# Designing a Three-Sided Grip on a SpoVG Family Protein

The target was a SpoVG family protein from the bacterium Sulfurihydrogenibium, and the sequence shown may be one domain of it. SpoVG proteins are known in bacteria as nucleic-acid binders.

Target sequence: MKVTQVNLFPFNTGRIGGRVRAVAEVVLDDLILIRDIKLIESKHGGLFLSFPKKRSGNKFVDVVEILENQQLEQIRRAVVDKYKEMMDVKPEENID

The binder was an 81-residue helical minibinder.

Starting binder sequence: SYRKMVKRLISVAKDVIDEIVDDPKEAKLAKEVIEKAVKENAGRDSERILTLIIEIMLVANGISEFIAWEAAEKISRRLNQ

Predicted complex (target, then binder):
Amino acid sequence: MKVTQVNLFPFNTGRIGGRVRAVAEVVLDDLILIRDIKLIESKHGGLFLSFPKKRSGNKFVDVVEILENQQLEQIRRAVVDKYKEMMDVKPEENID
Amino acid sequence: SYRKMVKRLISVAKDVIDEIVDDPKEAKLAKEVIEKAVKENAGRDSERILTLIIEIMLVANGISEFIAWEAAEKISRRLNQ
């Protein structure tokens, strides 16, 4: 499946150990919208995705799970690339 | 109006915290986190996104995942009544 759209909502989670950098939505093949994806910065500086969960008794379970690793990496890369693009908007873009 | 939505969101969220959090210190912390999270992120994000930001910021500030999840669910339900 192809990632055909990424919507990214960056936010400040504060300085007290918050590693979530953004909420994301992705559209796959223009057919499936997945909401409530969290973009998380690891302690090692890498960025990874957490997919939406629901409470099930005394634990949380994924409501969306990407079963194939290559597809998961494609989604992660699309979200990460969008995040970096938004954070690295160049002020020197020649407007004139 | 967006500003009215933000004020209502904060008010509803604080009421929900008072209903689900028994410990006064924890409730006070949660309300401070909610106000900060919403005010720092208001201006562009929808009500739905701000509610999710509340959940995320509660957890990031030491509120249990279960309380944070329940809060977000109840906030969302009341806003959609």
């Amino acid at each position: 499946m192809k990632v055909t759209q990424v919507n990214l909502f960056p936010f400040n989670t504060g300085r007290i150990g918050g590693r979530v950098r953004a909420v994301a939505e992705v559209v796959l093949d223009d057919l499936i919208l997945i909401r409530d994806i969290k973009l998380i910065e690891s302690k090692h500086g890498g960025l990874f995705l957490s997919f939406p969960k629901k409470r099930s008794g005394n634990k949380f379970v994924d409501v969306v799970e990407i079963l194939e690793n290559q597809q998961l990496e494609q989604i992660r890369r699309a979200v990460v690339d969008k995040y970096k693009e938004m954070m690295d908007v160049k002020p020197e873009e020649n407007i004139d | 109006s967006y500003r009215k939505m933000v004020k209502r969101l904060i008010s509803v969220a604080k009421d929900v915290i008072d209903e689900i959090v028994d410990d006064p210190k924890e409730a006070k912390l949660a309300k401070e986190v909610i106000e900060k999270a919403v005010k720092e992120n208001a201006g562009r994000d929808s009500e739905r996104i701000l509610t999710l930001i509340i959940e995320i910021m509660l957890v990031a500030n030491g509120i249990s995942e279960f309380i944070a999840w329940e809060a977000a669910e109840k906030i969302s339900r009341r806003l959609n009544q």

The site combined strands and loops. It offered two exposed aromatic patches, target Phe9 with Phe11 and target Phe60, and between them many charged residues: Lys38, Lys53, Lys54, Arg55 and Lys59, with Asp36 and Glu25 as acidic exceptions. A glycine-rich loop, target Asn12 to Val20, formed a third region. At the start, binder helix 3 covered the Phe9/Phe11 side and helix 4 covered Phe60.

All structures and all changes in binding described here were computed, not measured. Each variant was compared with the running best, which at first was the starting design.

## 1. R44I + W69K

Binder Arg44, in a loop, had no lasting contact with the target. Binder Trp69, in helix 4, packed against target Arg55 and Phe60. The replacements put a greasy side chain in the loop and a charged one in the helix.

R44I + W69K was predicted to leave a weaker binder, so the starting design stayed the running best. Ile44 reached target Phe9, and Lys69 hydrogen-bonded to the backbone of target Lys53 while still touching Phe60. Contact with Arg55 was gone; losing the broad aromatic surface probably hurt.

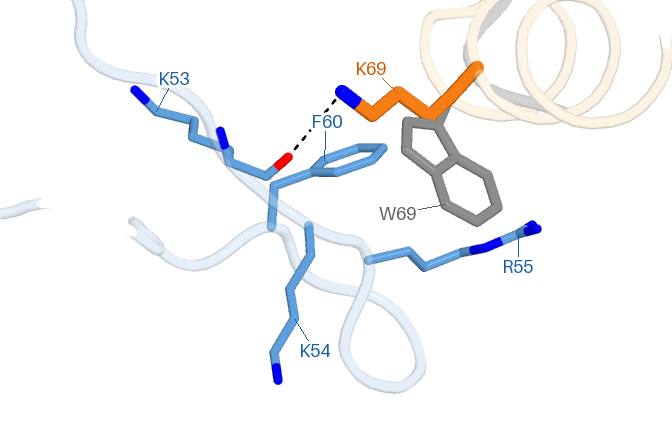
W69K beside target Lys53, Lys54, Arg55 and Phe60, with the old side chain in gray, the new one in orange and the target's residues in blue. These views use one predicted model apiece and draw its polar contacts as dashes; the text follows the consensus of the predictions, so the two can differ.

## 2. E65V + W69S

Both replacements were in helix 4. Binder Glu65 packed on target Phe60, and Trp69 covered target Arg55 and Phe60.

The E65V + W69S variant was scored against the running best, and its predicted binding was judged worse. The running best did not change. Val65 and Ser69 both still touched Phe60, but Ser69 no longer met Arg55. Serine is probably too small to replace tryptophan's coverage here.

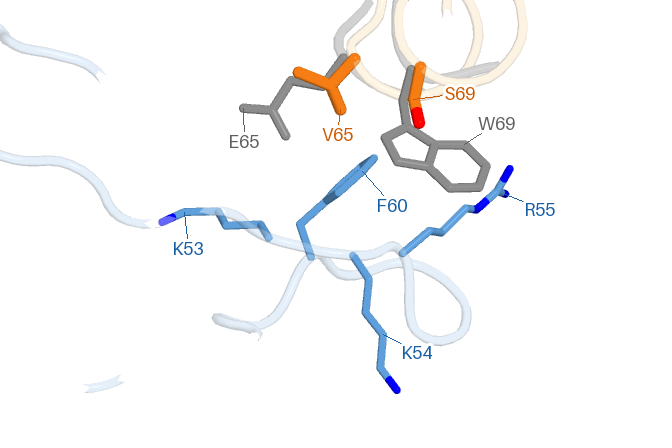
E65V and W69S near target Lys53, Lys54, Arg55 and Phe60.

## 3. R44K + D45L + A60E + E70D

Binder Arg44 and Glu70 had no steady target contact. Asp45, in the loop before helix 3, only grazed target Phe9, and Ala60, near the end of helix 3, only brushed target Ile16 and Gly18.

Predicted annotation for R44K + D45L + A60E + E70D: affinity-enhancing. This variant became the running best. Leu45 now packed on Phe9, while Glu60 packed on Gly18 and hydrogen-bonded to the backbone of target Arg19 and Val20. Lys44 and Asp70 still made no steady contact. The gain plausibly came from the apolar contact, the new hydrogen bonds or both; the variant cannot separate them.

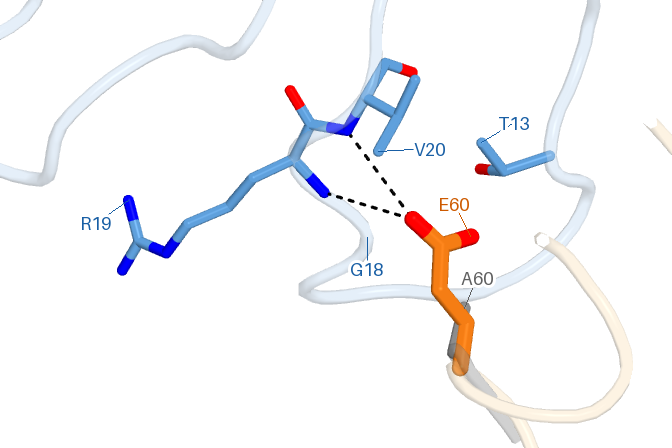
A60E beside target Thr13, Gly18, Arg19 and Val20.

## 4. I49P + F66N

Binder Ile49, in helix 3, packed on target Phe9. Binder Phe66, in helix 4, lay against target Arg55, Asn58, Lys59 and Phe60.

I49P + F66N was predicted to leave a much weaker binder, and it was not carried forward. Pro49 kept its contact with Phe9, but Asn66 kept only Arg55. Glu60 also lost its contact with Gly18 and its hydrogen bond to Arg19. Proline tends to disrupt helices, which may have contributed alongside the lost aromatic ring.

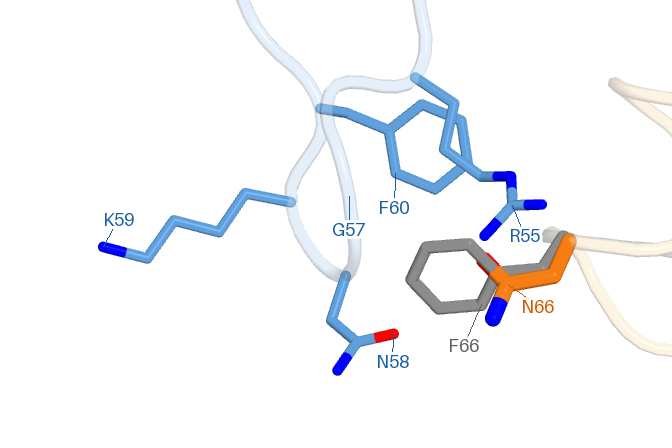
F66N beside target Arg55, Gly57, Asn58, Lys59 and Phe60.

## 5. I49Y + M57T

Both replacements were in helix 3. Binder Ile49 packed on target Phe9, and Met57 packed on target Thr13.

The I49Y + M57T variant was scored against the running best, and its predicted binding was judged far worse. The running best stood. Yet Tyr49 gained contacts, reaching target Val23, Glu25 and Asp36 and hydrogen-bonding to Glu25. Thr57, by contrast, made only marginal contact with Phe11 and Thr13. The smaller side chain at 57 may have cost packing, but the contacts do not account for so large a drop.

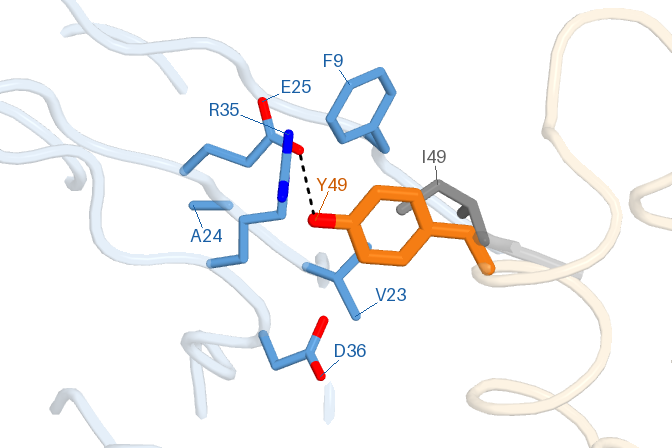
I49Y among target Phe9, Val23, Ala24, Glu25, Arg35 and Asp36.

## 6. K7S + W69F

Binder Lys7, in helix 1, made no steady contact with the target. Trp69 packed on target Lys54, Arg55 and Phe60, the Lys54 contact having appeared with the third variant.

Predicted annotation for K7S + W69F: affinity-neutral. The running best was kept. Phe69 touched the same three target residues, and binder Asp70 formed a salt bridge with Arg55. Phenylalanine is smaller than tryptophan but still flat and aromatic, which may be why it served about as well.

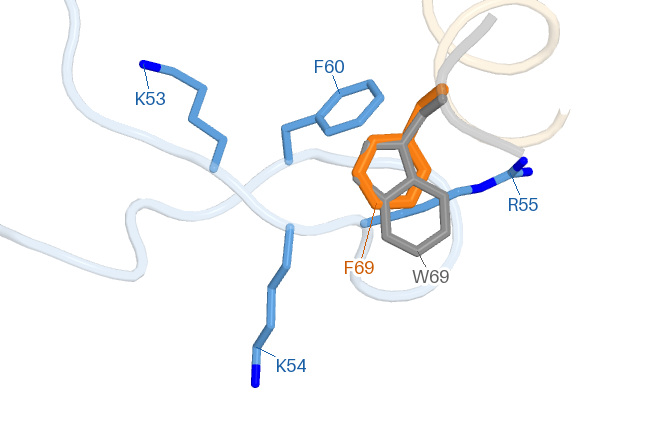
W69F beside target Lys53, Lys54, Arg55 and Phe60.

## 7. E60K + E65S

Binder Glu60 packed on target Gly18 and hydrogen-bonded to the backbone of Arg19 and Val20. Glu65 packed on target Phe60. One replacement reversed a charge; the other shortened a side chain.

E60K + E65S was predicted to leave a far weaker binder, and the running best remained in place. The predicted complex was too uncertain for its new contacts to be read. One likely factor is charge, since Lys60 would sit near target Arg19, but the pair was tested together.

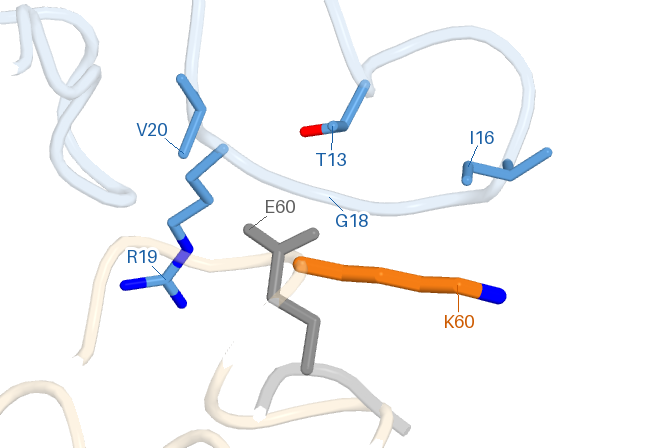
E60K near target Thr13, Ile16, Gly18, Arg19 and Val20.

## 8. E40L + A42E

Binder Glu40, at the end of helix 2, made only slight contact with target Asn12 and Gly14. Ala42, in the following loop, had no steady contact.

The E40L + A42E variant was scored against the running best, and its predicted binding was judged better. It became the new running best. Leu40 packed on Asn12, while Glu42 still touched nothing steadily. The firmer packing of Leu40 may explain the gain, though A42E could have helped in ways the contacts do not show.

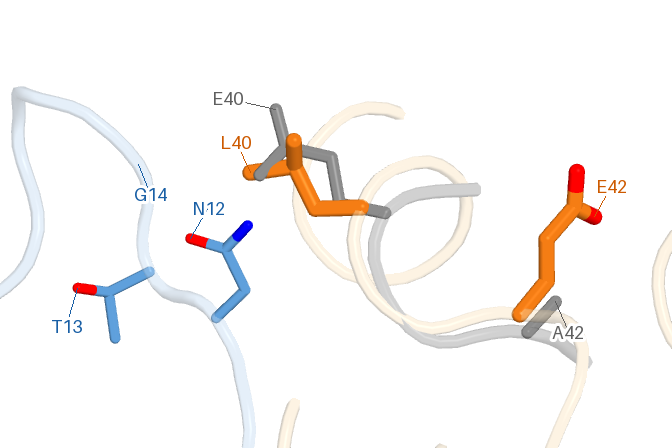
E40L and A42E near target Asn12, Thr13 and Gly14.

## 9. I49M + F66Q

Binder Ile49 packed on target Phe9, and Phe66 on target Arg55, Asn58, Lys59 and Phe60. Methionine is long and flexible; glutamine is polar and has no ring.

Predicted annotation for I49M + F66Q: affinity-reducing. The running best was unchanged. Met49 added contact with target Val23, but Gln66 kept only Arg55 and Phe60. The lost aromatic packing probably outweighed the small gain at 49.

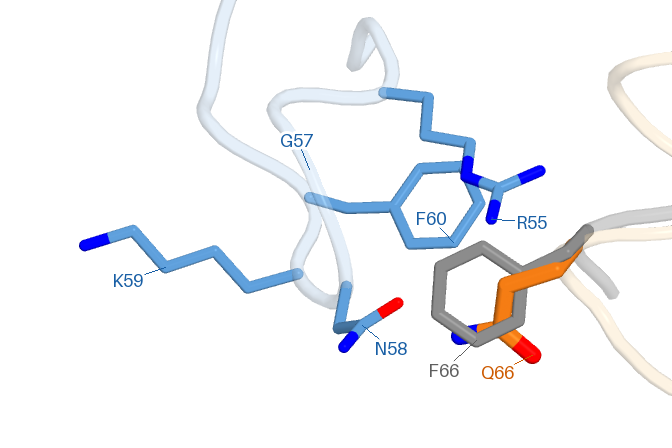
F66Q beside target Arg55, Gly57, Asn58, Lys59 and Phe60.

## 10. L52R + F66Q

The same replacement at 66 now came with a different partner. Binder Leu52, in helix 3, packed on target Val23 and Asp36.

L52R + F66Q was predicted to leave an equally good binder, so the running best was kept. Arg52 still touched Val23 and Asp36 and added a salt bridge with Asp36. Gln66 again lost Lys59, but hydrogen-bonded to the backbone of Asn58. The new polar contacts may have offset the lost packing.

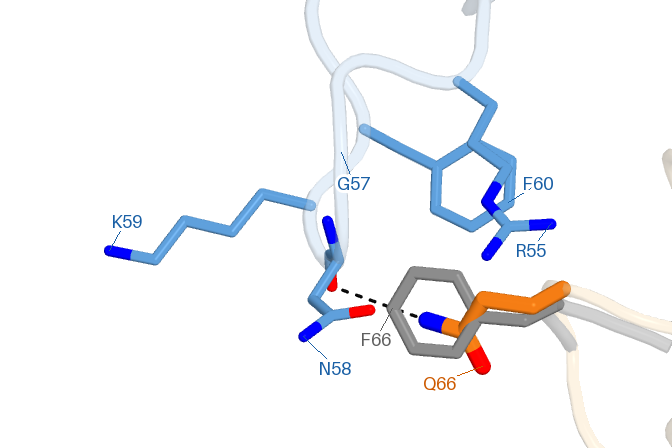
F66Q, from the variant with L52R, beside target Arg55, Gly57, Asn58, Lys59 and Phe60.

## 11. L52V + I53H + M57F + F66S

Three replacements fell in helix 3. Binder Leu52 packed on target Val23 and Asp36, Ile53 on Phe11, and Met57 on Phe11 and Thr13. In helix 4, Phe66 held its usual four target residues.

The L52V + I53H + M57F + F66S variant was scored against the running best, and its predicted binding was judged far worse. It was set aside. Val52 lost Asp36, and Ser66 made only faint contact with Arg55 and Phe60. His53 kept Phe11, and Phe57 even added Ile16. In helix 2, Leu40 and Asn41 lost contacts with Asn12 and Phe11. Smaller side chains at 52 and 66 probably left gaps, but no single replacement can be blamed.

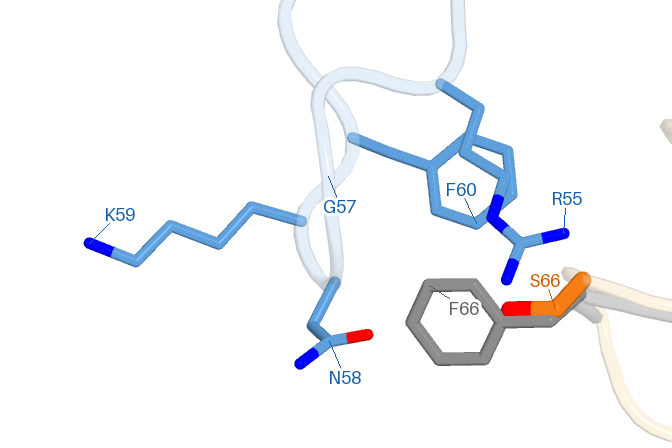
F66S beside target Arg55, Gly57, Asn58, Lys59 and Phe60.

## 12. K36E + E65P

Binder Lys36, in helix 2, just touched target Thr13 and Ile16. Binder Glu65 packed on target Phe60. Proline can disturb a helix, though usually less so near its beginning, where residue 65 sits.

Predicted annotation for K36E + E65P: affinity-enhancing. This variant became the running best. Glu36 hydrogen-bonded to the backbone of target Arg15, and Pro65 kept its packing on Phe60. The new hydrogen bond is a plausible source of the gain, but the share due to Pro65 is unknown.

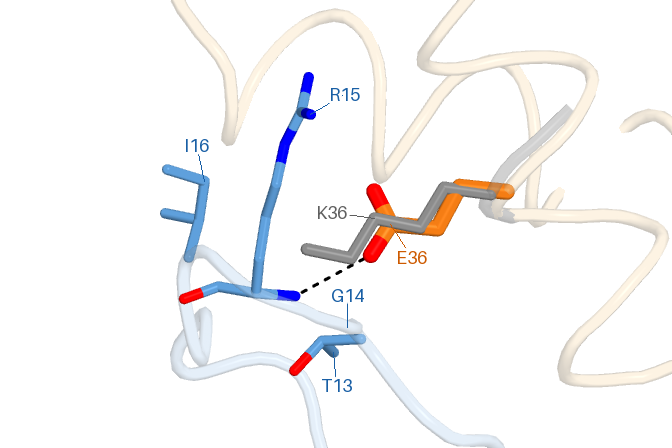
K36E beside target Thr13, Gly14, Arg15 and Ile16.

## 13. E32L + E60K

Binder Glu32, in helix 2, had no steady target contact. Glu60 packed on target Gly18 and hydrogen-bonded to the backbone of Arg19 and Val20.

E32L + E60K was predicted to leave a far weaker binder, and the running best held. Leu32 still made no steady contact. Lys60 stayed against Gly18 but lost both hydrogen bonds. Their loss, together with a positive charge near target Arg19, probably mattered.

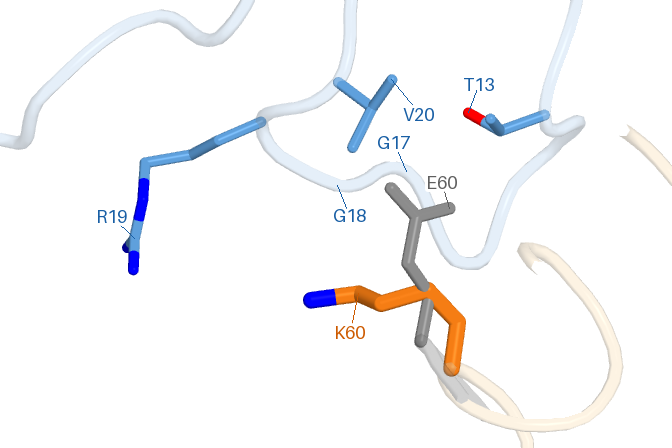
E60K beside target Thr13, Gly17, Gly18, Arg19 and Val20.

## 14. I53Y + I56D

Both replacements were in the middle of helix 3. Binder Ile53 packed on target Phe11, and Ile56 on target Phe11, Val20 and Lys38.

The I53Y + I56D variant was scored against the running best, and its predicted binding was judged far worse. It was not adopted. Tyr53 added Thr13 and a hydrogen bond to the backbone of Asn12, and Asp56 formed a salt bridge with Lys38. But Asp56 lost Phe11, and binder Leu40 and Asn41 lost contacts with Asn12. Placing a charge among apolar side chains probably cost more than the salt bridge returned.

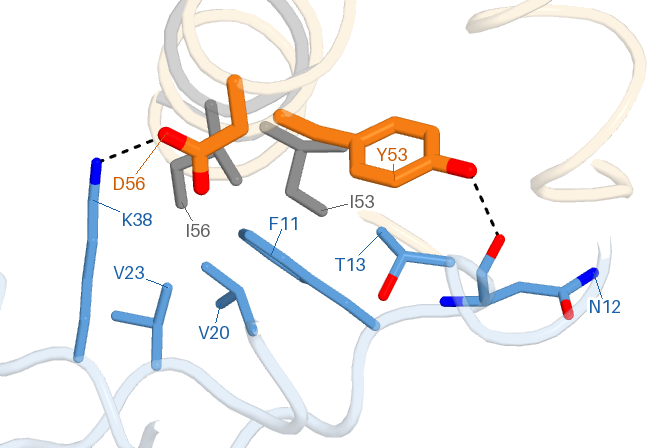
I53Y and I56D among target Phe11, Asn12, Thr13, Val20, Val23 and Lys38.

## 15. E36W + I53E + I56D + F66R

Binder Glu36 hydrogen-bonded to the backbone of target Arg15. Ile53 and Ile56 packed on Phe11, with Ile56 also on Val20 and Lys38. Phe66 packed on Arg55, Asn58, Lys59 and Phe60.

Predicted annotation for E36W + I53E + I56D + F66R: strongly affinity-reducing. The running best stayed. No reliable placement emerged, so the new contacts cannot be described. Charges replacing three apolar side chains are a likely cause, with no way to rank them.

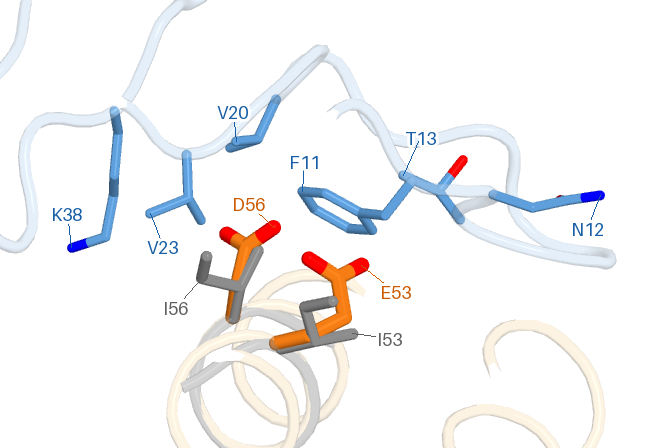
I53E and I56D, laid onto the earlier design's pose, near target Phe11, Asn12, Thr13, Val20, Val23 and Lys38.

## 16. E36Y + D70Y

Binder Glu36 hydrogen-bonded to the backbone of target Arg15, and Asp70, in helix 4, formed a salt bridge with target Arg55. Tyrosine replaced both acids.

E36Y + D70Y was predicted to leave a far weaker binder, and the running best was retained. Tyr36 kept the hydrogen bond and added packing on Gly14. Tyr70 made no steady contact, and Trp69 lost Lys54. Losing the negative charge beside Arg55 may have contributed, but the size of the drop is not fully explained.

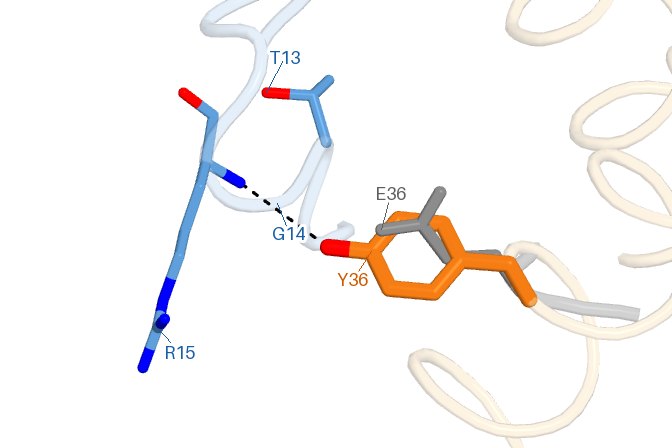
E36Y beside target Thr13, Gly14 and Arg15.

## 17. E32R + I56V + P65S + F66Y

Binder Glu32 had no steady target contact. Ile56 packed on target Phe11, Val20 and Lys38, Pro65 on Phe60, and Phe66 on Arg55, Asn58, Lys59 and Phe60.

The E32R + I56V + P65S + F66Y variant was scored against the running best, and its predicted binding was judged far worse. It was not carried forward. Val56, Ser65 and Tyr66 kept the old packing, and Tyr66 added a hydrogen bond to the backbone of Asn58. Glu60's hydrogen bond to Val20 and Asp70's salt bridge with Arg55 disappeared. Those losses may matter, but the contacts do not clearly explain the result.

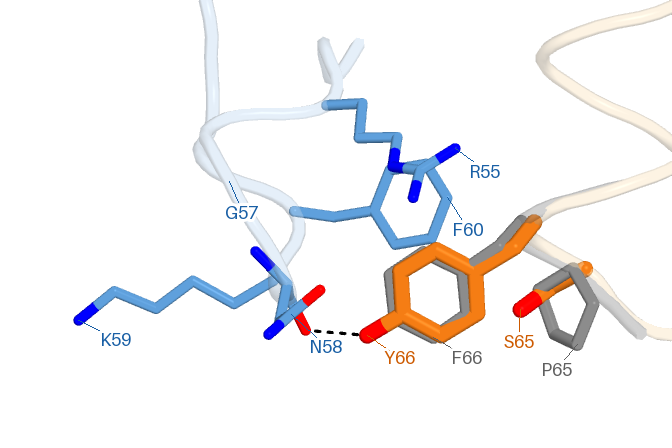
P65S and F66Y beside target Arg55, Gly57, Asn58, Lys59 and Phe60.

## The final design

The overall best was the K36E + E65P variant, which also carried the replacements from R44K + D45L + A60E + E70D and E40L + A42E. It was predicted to bind far more strongly than the starting design.

Final binder sequence: SYRKMVKRLISVAKDVIDEIVDDPKEAKLAKEVIEEAVKLNEGKLSERILTLIIEIMLVENGISPFIAWDAAEKISRRLNQ

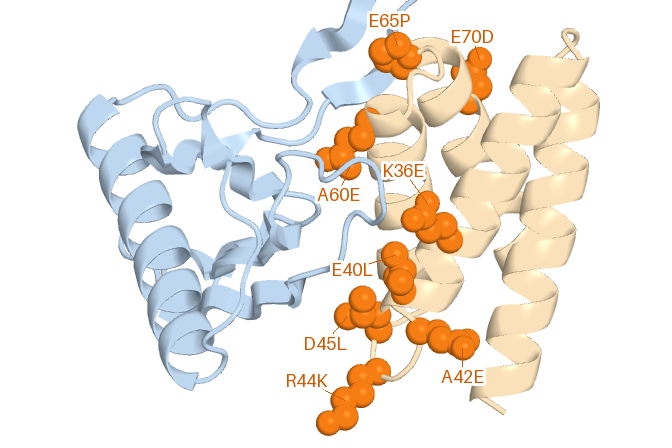
The whole final complex, with the target in pale blue, the binder in pale orange and the side chains that differ from the start as orange spheres.

## What this target wants from a binder

The predictions favor an apolar helix 3 against target Phe9, Phe11 and Val20. Binder Ile49, Ile53, Ile56 and Met57 filled this role, helped by Leu45 from the loop. Every variant that altered one of those four helix residues fared worse, though always with other replacements. Asp56 appeared in two of the large losses, even though it could pair with target Lys38 in one. Position 52 looked more tolerant: arginine, able to pair with target Asp36, came out even in its one variant.

Around the glycine-rich loop, the predictions favor side chains that hydrogen-bond to the target's backbone. Glu60 did this at Arg19 and Val20, and both variants with lysine there were far worse. Glu36 did it at Arg15, while Leu40 and Asn41 settled on Asn12. Tyr36 kept the Arg15 hydrogen bond in a losing variant, so that bond alone was not enough.

Over target Phe60 and Arg55, the predictions favor flat aromatic side chains. At 69, phenylalanine matched tryptophan, while lysine and serine came with losses. At 66, nothing improved on phenylalanine; glutamine broke even once, beside L52R. Pro65 fitted against Phe60, and Asp70 suited Arg55.

What to avoid, on these predictions, is a charge in the apolar center of helix 3, a positive charge at 60, and small or non-aromatic side chains at 69. Added contacts were no guarantee either: several variants gained them and were still predicted to bind far less well.